Interviewer: A tryptophan lies among the strands of this site on a DUF1249 domain-containing protein from Betaproteobacteria. The binder is an antibody Fv.

The target sequence is: MNPNLFHRLYQRLSDLVPDLANVTLGSTFFAPPRIAGDMSIYCSVSSVQDGVIELEMAHDQVVKGEEQPAPWMVFRVDVVNQQAELLAVQDEWRYEVVYSEDNRANPRRIPMNLFAVNWLTIMLNLHSVFQPVAAPALTLA

The starting design is: VH: QITLKESGPTLVKPTQTLTLTCTVSGFSLRIYAVHWIRQPPGKALEWLGVIRYSGKTIYNAAFMSRLTITKDNSKNQVVLTMNNMDPVDTATYYCARSSTSSNLLIYWGQGTLVTVSS VL: DIQMTQSPSSLSASVGDRVTITCKASQDIDKKLAWYQQKPGKAPKLLIYDASGRLTGVPDRFSGSGYGTDFTFTISSLQPEDIATYFCQQYDSSTVTFGQGTKLEIK

Co-folded model of the target and the binder:
């Protein structure tokens, strides 16, 4: 097992999301692909509490008129300890959550987080750094 | 884009059962919790309950004897059922999404007014 | 259940005034308190979370403070578009409770 897997995940998110430690609830970010026509990636801050951030990451679901299967991923980010963890992933073929309602970890917790590190490494290679999106979509049409 | 939309009858007779549907888009019910909240005209918001990703429900104790919240993950629908409606239950009913880790209500539907009268 | 007592129930102020609304919890809720704005016929809009955190895009004139049981929401310089009802919400427990609301009007 790679030492400090959760720190590596934090590092990837920090490389993607500008000023990750200081994001606010409702912040949204957009990463266009380096190659025109590829998927865009969106990230939003869905919780901020006591130095712990929740990030939702999703891909543009339609490319060239076709839906692209891409994971919706939810991360918990501990800014104080510089660690992050994948909490859930869903795409067209699978749905996995790391913790049950009684807070027991899924046996696949480590493989799921390894997948997240690898996925974000690919995203960093294929996309520009996330850029803030104007005003929260919560109240705009 | 995250949206929630309430639908169902706008008029219900006393003693009847109310069924409302919250249709969601832009997020997965397999990941996020959805809450029901109501607001009688000119009055405070009343939290009714929540259905969590696992299907676990938590209800406001004042309503739990006549309240059921269910969902269909594949149809992106959350259903509120409230038995034995009374004119005091006249309110605008909202559904809202919280984060995976807290009950902070970030995204709200536009609401639907339900009137209970003869 | 955690009870939220909000005051005042209504308030009338002039454009440019500083407006203060308070919320008291029946037990210690740490900083797990939110403030919402609700305009007539509209759903509530989240402004403040974690007692003092401003949602992205919310103007600087809106602020919140407090810890434990006593919380304050402030509009530093009231604008005409701030006419609304304001609610607090606790989210410290597995259930949710709201304050009864403060109706804000412009003189």
């Amino acid at each position: 097992m790679n030492p400090n897997l959760f720190h590596r995940l934090y590092q990837r998110l920090s490389d993607l999301v500008p000023d990750l430690a200081n994001v606010t609830l409702g912040s949204t970010f957009f990463a266009p692909p380096r190659i025109a026509g590829d998927m865009s990636i969106y990230c939003s801050v869905s919780s901020v509490q006591d130095g712990v951030i929740e990030l939702e990451m999703a891909h543009d679901q339609v490319v060239k008129g076709e839906e692209q299967p891409a994971p919706w991923m939810v991360f918990r980010v501990d800014v104080v300890n510089q660690q992050a963890e994948l909490l859930a992933v869903q795409d067209e073929w699978r749905y996995e959550v790391v913790y049950s309602e009684d807070n027991r970890a899924n046996p696949r917790r480590i493989p799921m987080n390894l997948f997240a590190v690898n996925w974000l490494t690919i995203m960093l290679n294929l996309h520009s750094v996330f850029q803030p999106v104007a005003a929260p979509a919560l109240t705009l049409a | 884009q995250i949206t929630l939309k309430e639908s169902g009858p706008t008029l219900v007779k006393p003693t009847q059962t109310l069924t409302l549907t919250c249709t969601v888009s832009g997020f997965s019910l397999r990941i996020y919790a959805v809450h029901w909240i109501r607001q009688p005209p000119g009055k405070a918001l009343e939290w009714l309950g929540v259905i969590r990703y696992s299907g676990k429900t938590i209800y406001n104790a004042a309503f739990m004897s006549r309240l059921t919240i269910t969902k269909d993950n594949s149809k992106n629908q959350v259903v509120l059922t409230m038995n034995n409606m009374d004119p005091v239950d006249t309110a605008t009913y909202y559904c809202a999404r919280s984060s995976t880790s807290s009950n902070l209500l970030i995204y709200w539907g536009q609401g639907t007014l339900v009137t209970v009268s003869s | 259940d955690i009870q939220m007592t909000q005051s005042p129930s209504s308030l009338s102020a002039s454009v440019g005034d500083r407006v203060t609304i308070t919320c008291k919890a029946s037990q210690d809720i740490d900083k797990k308190l939110a403030w919402y704005q609700q305009k007539p016929g509209k759903a509530p809009k989240l402004l403040i979370y974690d007692a003092s955190g401003r949602l992205t895009g919310v103007p600087d004139r809106f602020s919140g403070s407090g810890y434990g049981t006593d919380f304050t929401f402030t509009i530093s310089s009231l604008q005409p578009e701030d006419i609304a009802t304001y609610f607090c919400q606790q989210y410290d427990s597995s259930t949710v409770t709201f304050g009864q609301g403060t109706k804000l009007e412009i003189k």

How should we read the mutants?

Designer: Every structure and outcome here is a model's prediction, and none comes from an experiment. Each mutant is built on the running best and compared with it. H: and L: mark the antibody's heavy and light chains, while target residues, like that tryptophan, Trp72, have no prefix. Numbering is sequential along each chain.

Interviewer: What happens with H:tyrosine 53 to threonine, in CDR-H2?

Designer: Predicted affinity decreases sharply. The tyrosine lies against Val97 and Glu101 and hydrogen-bonds to the backbone of Tyr99 and Glu101. Threonine probably cannot reach as far, though the mutant has no reliable pose.

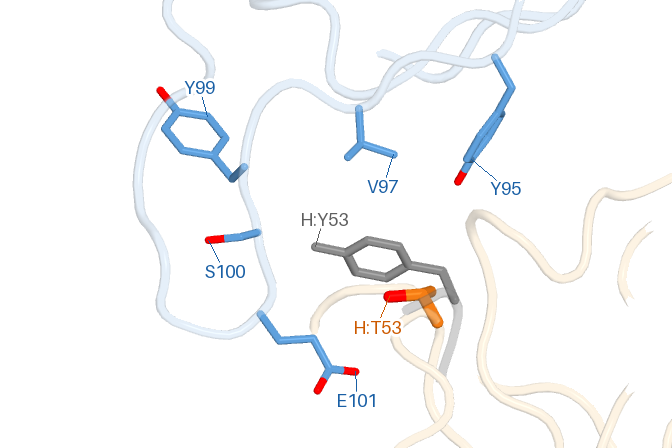
H:tyrosine 53 to threonine near Val97, Tyr99 and Glu101, with the old side chain gray, the new one orange and target residues blue. Throughout, dashed lines are the polar contacts of just the one model drawn; a bond that most other predictions lack is treated as absent in the text.

Interviewer: And H:arginine 97 to tyrosine in CDR-H3, with L:tyrosine 49 to arginine in the framework?

Designer: The pair is predicted to destabilize the complex greatly. H:Arg97 forms a salt bridge with Glu56, while L:Tyr49 rests on Leu25 and Val48 and hydrogen-bonds to the Leu25 backbone. The new arrangement is uncertain, and neither substitution can be blamed alone.

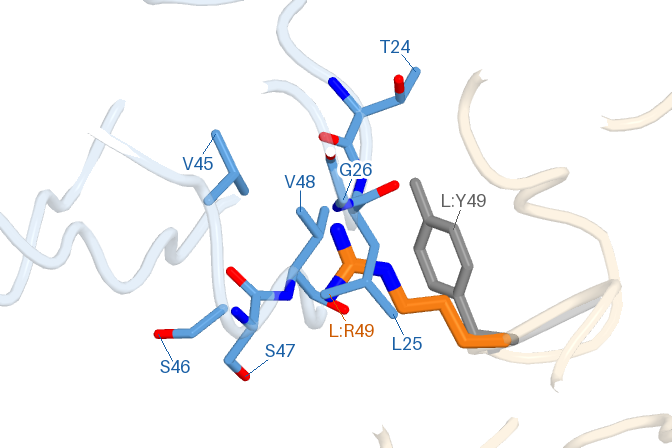
L:tyrosine 49 to arginine, overlaid on the earlier pose near Leu25 and Val48.

Interviewer: What about H:tyrosine 32 to methionine, in CDR-H1?

Designer: It is predicted to boost binding and becomes the running best. Methionine gives up the hydrogen bond to Glu56 but still packs there, and the H:Ser101 backbone gains a hydrogen bond to Glu54. A flexible side chain may let the loops settle better.

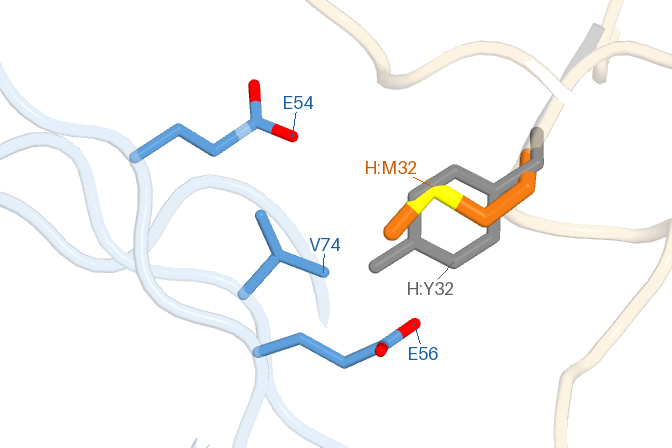
H:tyrosine 32 to methionine beside Glu54 and Glu56.

Interviewer: H:serine 99 to threonine, in CDR-H3?

Designer: That is predicted to diminish binding severely. Serine sits against Ser46, where an extra methyl group may not fit, but the mutant cannot be placed with confidence.

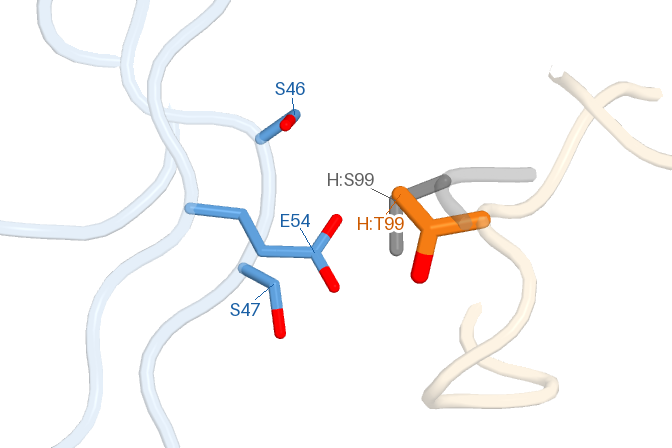
H:serine 99 to threonine near Ser46, Ser47 and Glu54.

Interviewer: And next door, H:threonine 100 to tyrosine?

Designer: Predicted affinity increases, and the substitution is carried forward. Threonine's side-chain hydrogen bond to Glu54 goes, but the backbone bond and packing remain, and the ring reaches Val74, Leu87 and Ala88. Covering that nonpolar patch probably explains the gain. Elsewhere, H:Ile31 picks up Val89 and H:Ile106 meets Ser46, while H:Ser101 loses a hydrogen bond to Ser47.

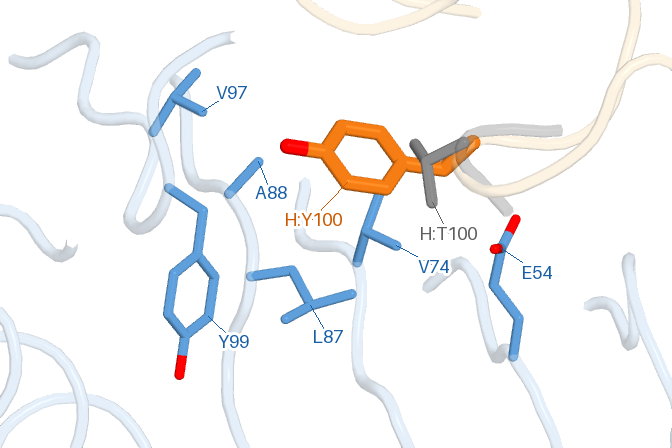
H:threonine 100 to tyrosine with Glu54, Val74, Leu87 and Ala88.

Interviewer: How does H:isoleucine 31 to tyrosine fare, in CDR-H1?

Designer: It is predicted to destabilize the complex markedly. Isoleucine touches Trp72, Ala88 and Val89, whereas tyrosine keeps only Trp72. The H:Arg30 backbone also loses its hydrogen bond to Tyr95, suggesting that the ring displaces the loop.

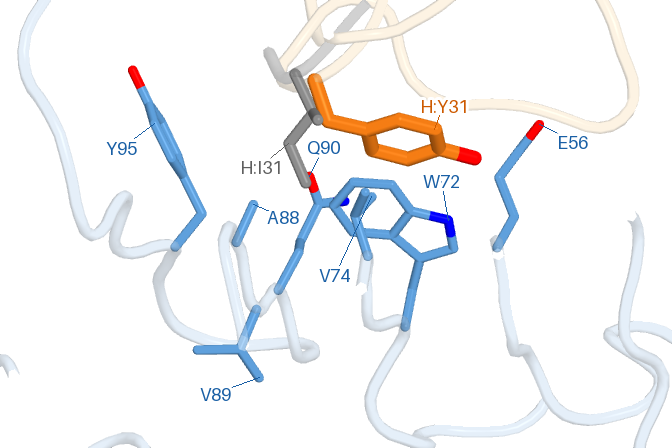
H:isoleucine 31 to tyrosine near Trp72, Ala88 and Val89.

Interviewer: What does H:serine 99 to threonine do now that H:Tyr100 is present?

Designer: Again, predicted affinity decreases steeply. Threonine only grazes Ser46 and Glu54, and CDR-H1 loses the Tyr95 hydrogen bond and the Val89 contact. The space seems too tight for a branched residue.

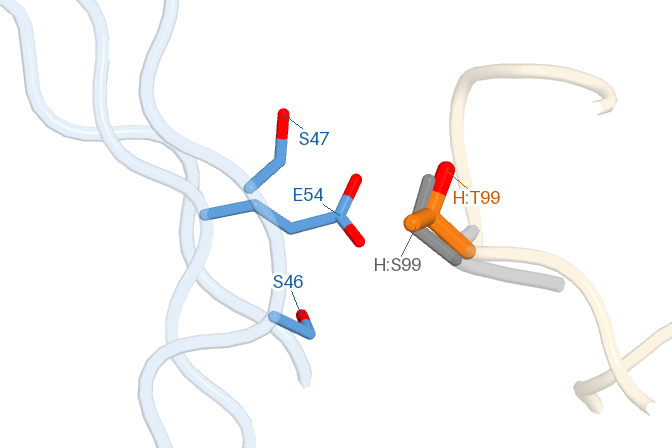
H:serine 99 to threonine beside Ser46 and Glu54.

Interviewer: Take H:tyrosine 100 to lysine with H:isoleucine 106 to leucine, both in CDR-H3.

Designer: Together they are predicted to diminish binding greatly. Lysine keeps the backbone bond to Glu54 but packs only against Leu87. Leucine trades isoleucine's hold on Leu25 and Ser46 for glancing contacts. Poorer packing at either position could be responsible.

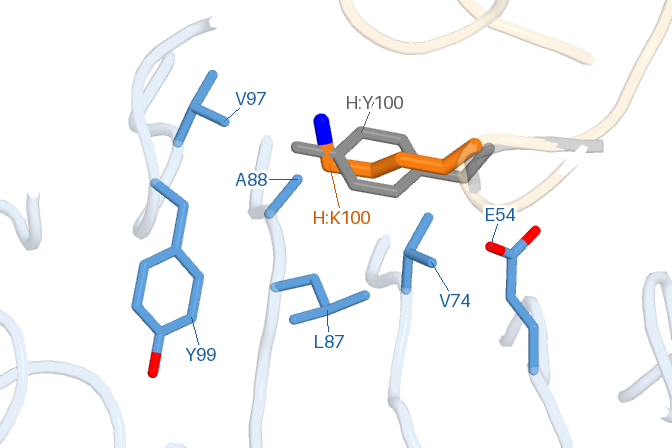
H:tyrosine 100 to lysine near Glu54 and Leu87.

Interviewer: And H:tyrosine 53 to phenylalanine, with L:leucine 55 to valine in CDR-L2?

Designer: This pair is predicted to stabilize the complex, so both join the running best. Phenylalanine keeps the packing against Val97 and Glu101 without the hydroxyl's hydrogen bonds, suggesting that the ring matters more. Valine retains Leu25 and adds Leu138, which H:Ile106 and H:Tyr107 now also touch, and L:Thr56 reaches Pro136. The credit cannot be divided between the substitutions.

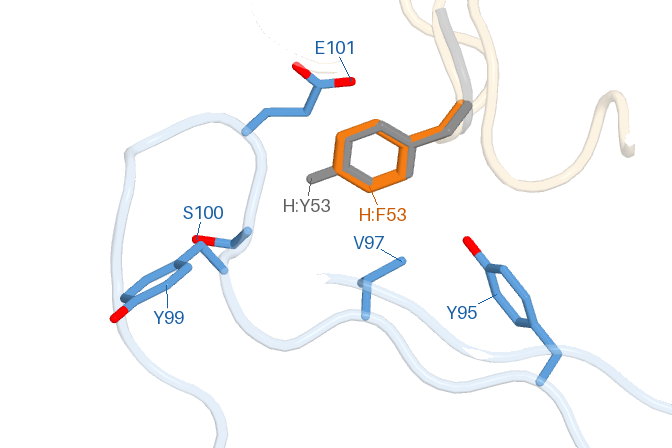
H:tyrosine 53 to phenylalanine beside Val97 and Glu101.

Interviewer: What of H:isoleucine 106 to tyrosine?

Designer: Predicted affinity is about unchanged, so isoleucine stays. The pose shifts, and tyrosine lies on Leu25 and Gly26 instead of Ser46 and Leu138. Other residues lose contacts with Trp72, Ala88 and Val89, perhaps offsetting the new packing.

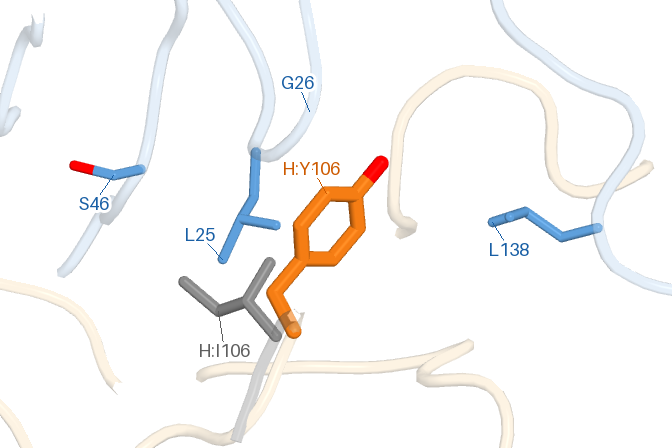
H:isoleucine 106 to tyrosine with Leu25, Gly26, Ser46 and Leu138.

Interviewer: H:arginine 30 to leucine in CDR-H1, plus H:serine 54 to histidine in CDR-H2?

Designer: They are predicted to destabilize the complex considerably. Leucine still touches Gln90 and Tyr95, but the backbone hydrogen bond to Tyr95 disappears. Histidine forfeits serine's hydrogen bond to Glu101 and merely brushes Tyr95. A new salt bridge from H:Lys56 to Glu101 apparently cannot compensate.

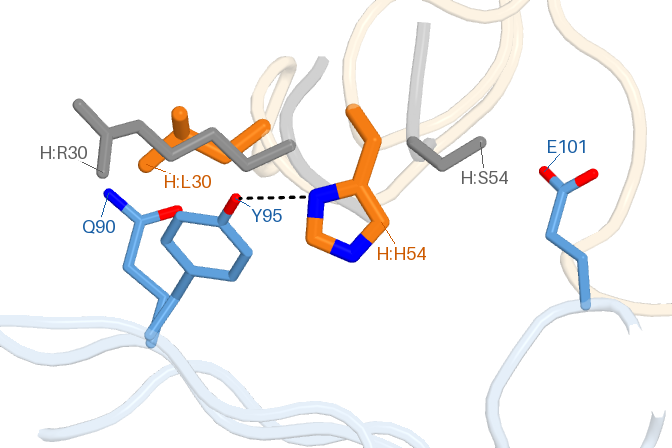
H:arginine 30 to leucine and H:serine 54 to histidine near Gln90, Tyr95 and Glu101.

Interviewer: How about H:isoleucine 31 to tryptophan?

Designer: Predicted affinity decreases greatly. Tryptophan keeps isoleucine's partners and adds Val74 and Gln90, so its own contacts do not explain the result. Its bulk may disturb the wider fit, since H:Tyr100 loses Ala88, H:Lys56 loses Glu101 and L:Thr56 loses Pro136.

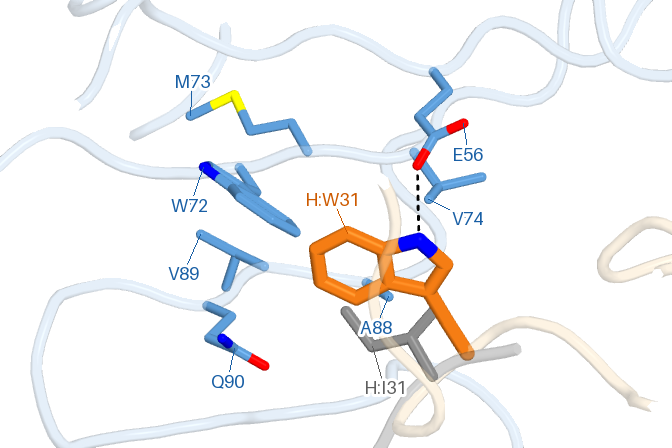
H:isoleucine 31 to tryptophan among Trp72, Val74, Ala88 and Gln90.

Interviewer: And H:arginine 97 to histidine?

Designer: It is predicted to diminish binding sharply. The Glu56 salt bridge vanishes and the antibody adopts a different pose, with histidine just skimming Gly26. Shorter and mostly uncharged, histidine is probably a poor partner for that glutamate.

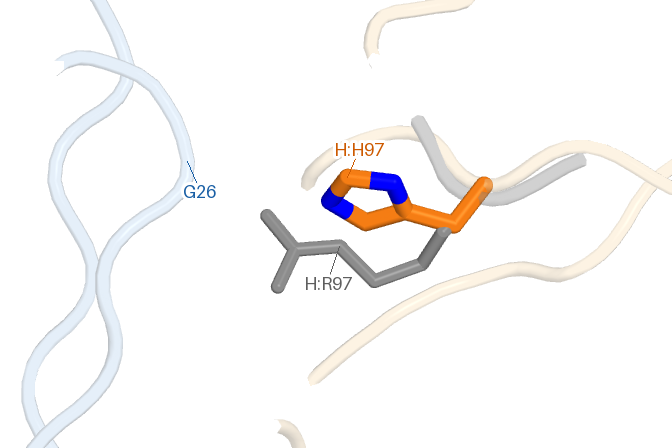
H:arginine 97 to histidine near Gly26, with the old binder overlaid on the new pose.

Interviewer: What about H:phenylalanine 53 to tyrosine together with H:serine 99 to threonine?

Designer: For that combination, predicted affinity decreases substantially. Tyrosine regains its hydrogen bonds, threonine contacts Ser47 in place of Ser46, and H:Arg30 loses its backbone bond to Tyr95. Threonine is the likelier cause, given its effect alone.

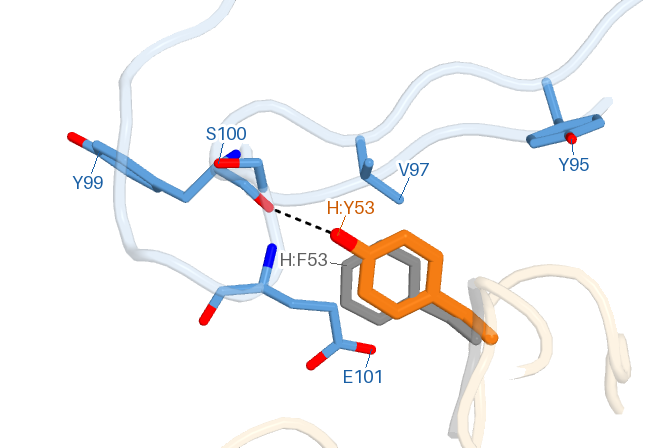
H:phenylalanine 53 to tyrosine near Val97, Tyr99 and Glu101.

Interviewer: H:tyrosine 100 to phenylalanine?

Designer: Removing the hydroxyl is predicted to destabilize the complex severely, and no trustworthy pose emerges. Tyrosine's hydrogen bond to Glu54 comes from its backbone, so the contacts leave this unexplained.

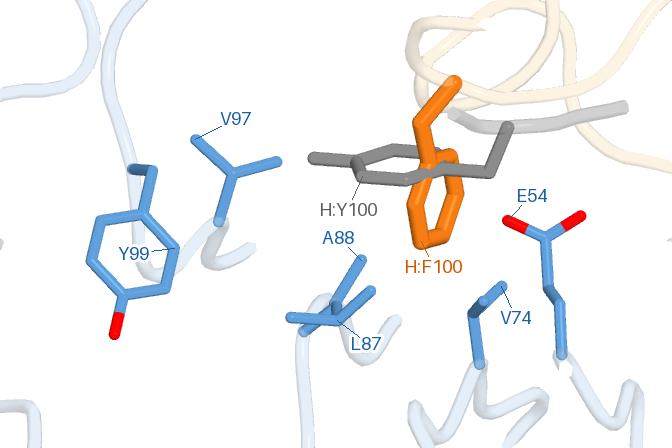
H:tyrosine 100 to phenylalanine, overlaid on the earlier pose near Glu54, Val74 and Leu87.

Interviewer: And H:tyrosine 100 to tryptophan?

Designer: This too is predicted to diminish binding greatly, with the pose left uncertain. The larger ring may not fit against Val74, Leu87 and Ala88. Taken with phenylalanine, it suggests that being aromatic is not enough.

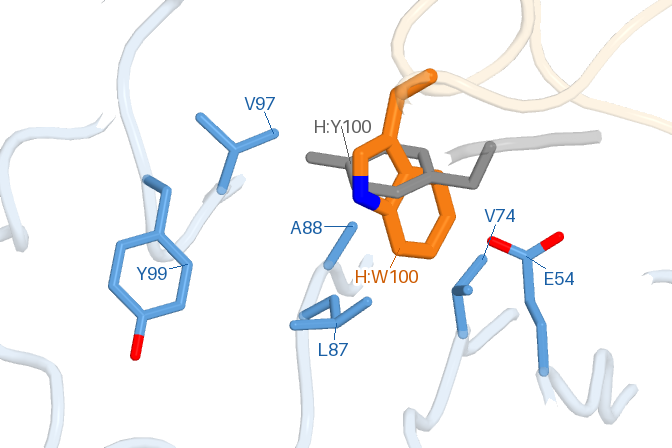
H:tyrosine 100 to tryptophan, overlaid on the earlier pose near Val74, Leu87 and Ala88.

Interviewer: What comes of H:methionine 32 to valine with H:phenylalanine 53 to aspartate?

Designer: Predicted affinity decreases steeply. Valine scarcely reaches Glu56 and Trp72, where methionine packs. Aspartate removes the ring from Val97 and puts a negative charge near Glu101, which probably repels it. Either could contribute.

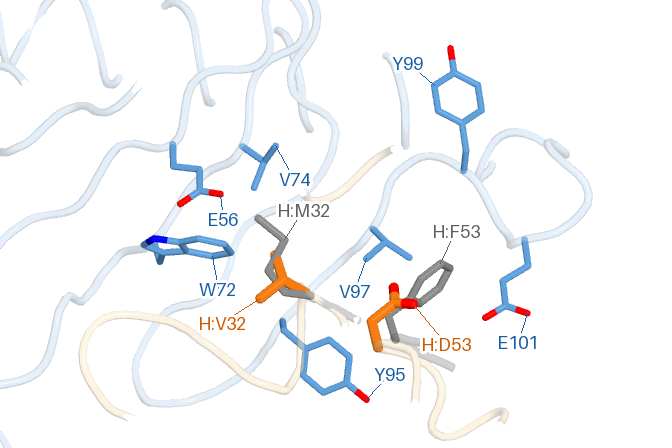
H:methionine 32 to valine and H:phenylalanine 53 to aspartate with Glu56, Trp72, Val97 and Glu101.

Interviewer: Which design is best overall?

Designer: The one carrying H:Met32, H:Phe53, H:Tyr100 and L:Val55. Its predicted affinity is far above the starting design's, and its interface is modelled with confidence.

Its sequence is: VH: QITLKESGPTLVKPTQTLTLTCTVSGFSLRIMAVHWIRQPPGKALEWLGVIRFSGKTIYNAAFMSRLTITKDNSKNQVVLTMNNMDPVDTATYYCARSSYSSNLLIYWGQGTLVTVSS VL: DIQMTQSPSSLSASVGDRVTITCKASQDIDKKLAWYQQKPGKAPKLLIYDASGRVTGVPDRFSGSGYGTDFTFTISSLQPEDIATYFCQQYDSSTVTFGQGTKLEIK

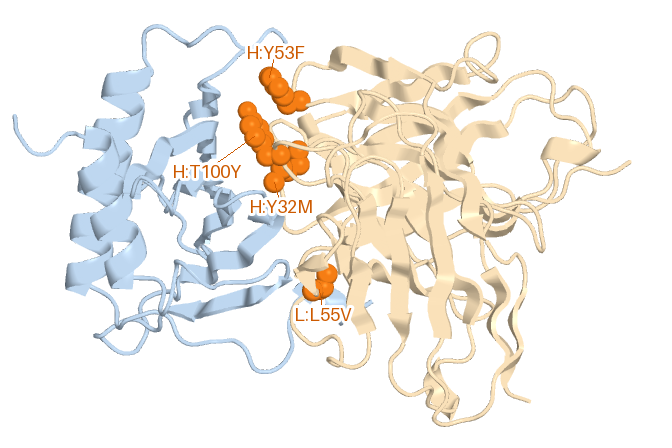
The whole final complex, with the target pale blue, the binder pale orange and side chains that differ from the start as orange spheres.

Interviewer: So what does this target want from a binder?

Designer: The predictions favor closely fitted packing across its strands: H:Ile31 and flexible H:Met32 around Trp72, a ring at H:53 over Val97, and specifically tyrosine at H:100 over Val74, Leu87 and Ala88. They also favor partners for the glutamates, with H:Arg97 at Glu56, H:Arg52 and H:Ser54 at Glu101, and the CDR-H3 backbone at Glu54. L:Tyr49, L:Val55 and L:Thr56 hold the region around Leu25, although their separate contributions are unknown.

They disfavor large rings at H:31, threonine in place of the small H:Ser99, short polar or acidic side chains at H:53, and loss of the positive charge at H:97.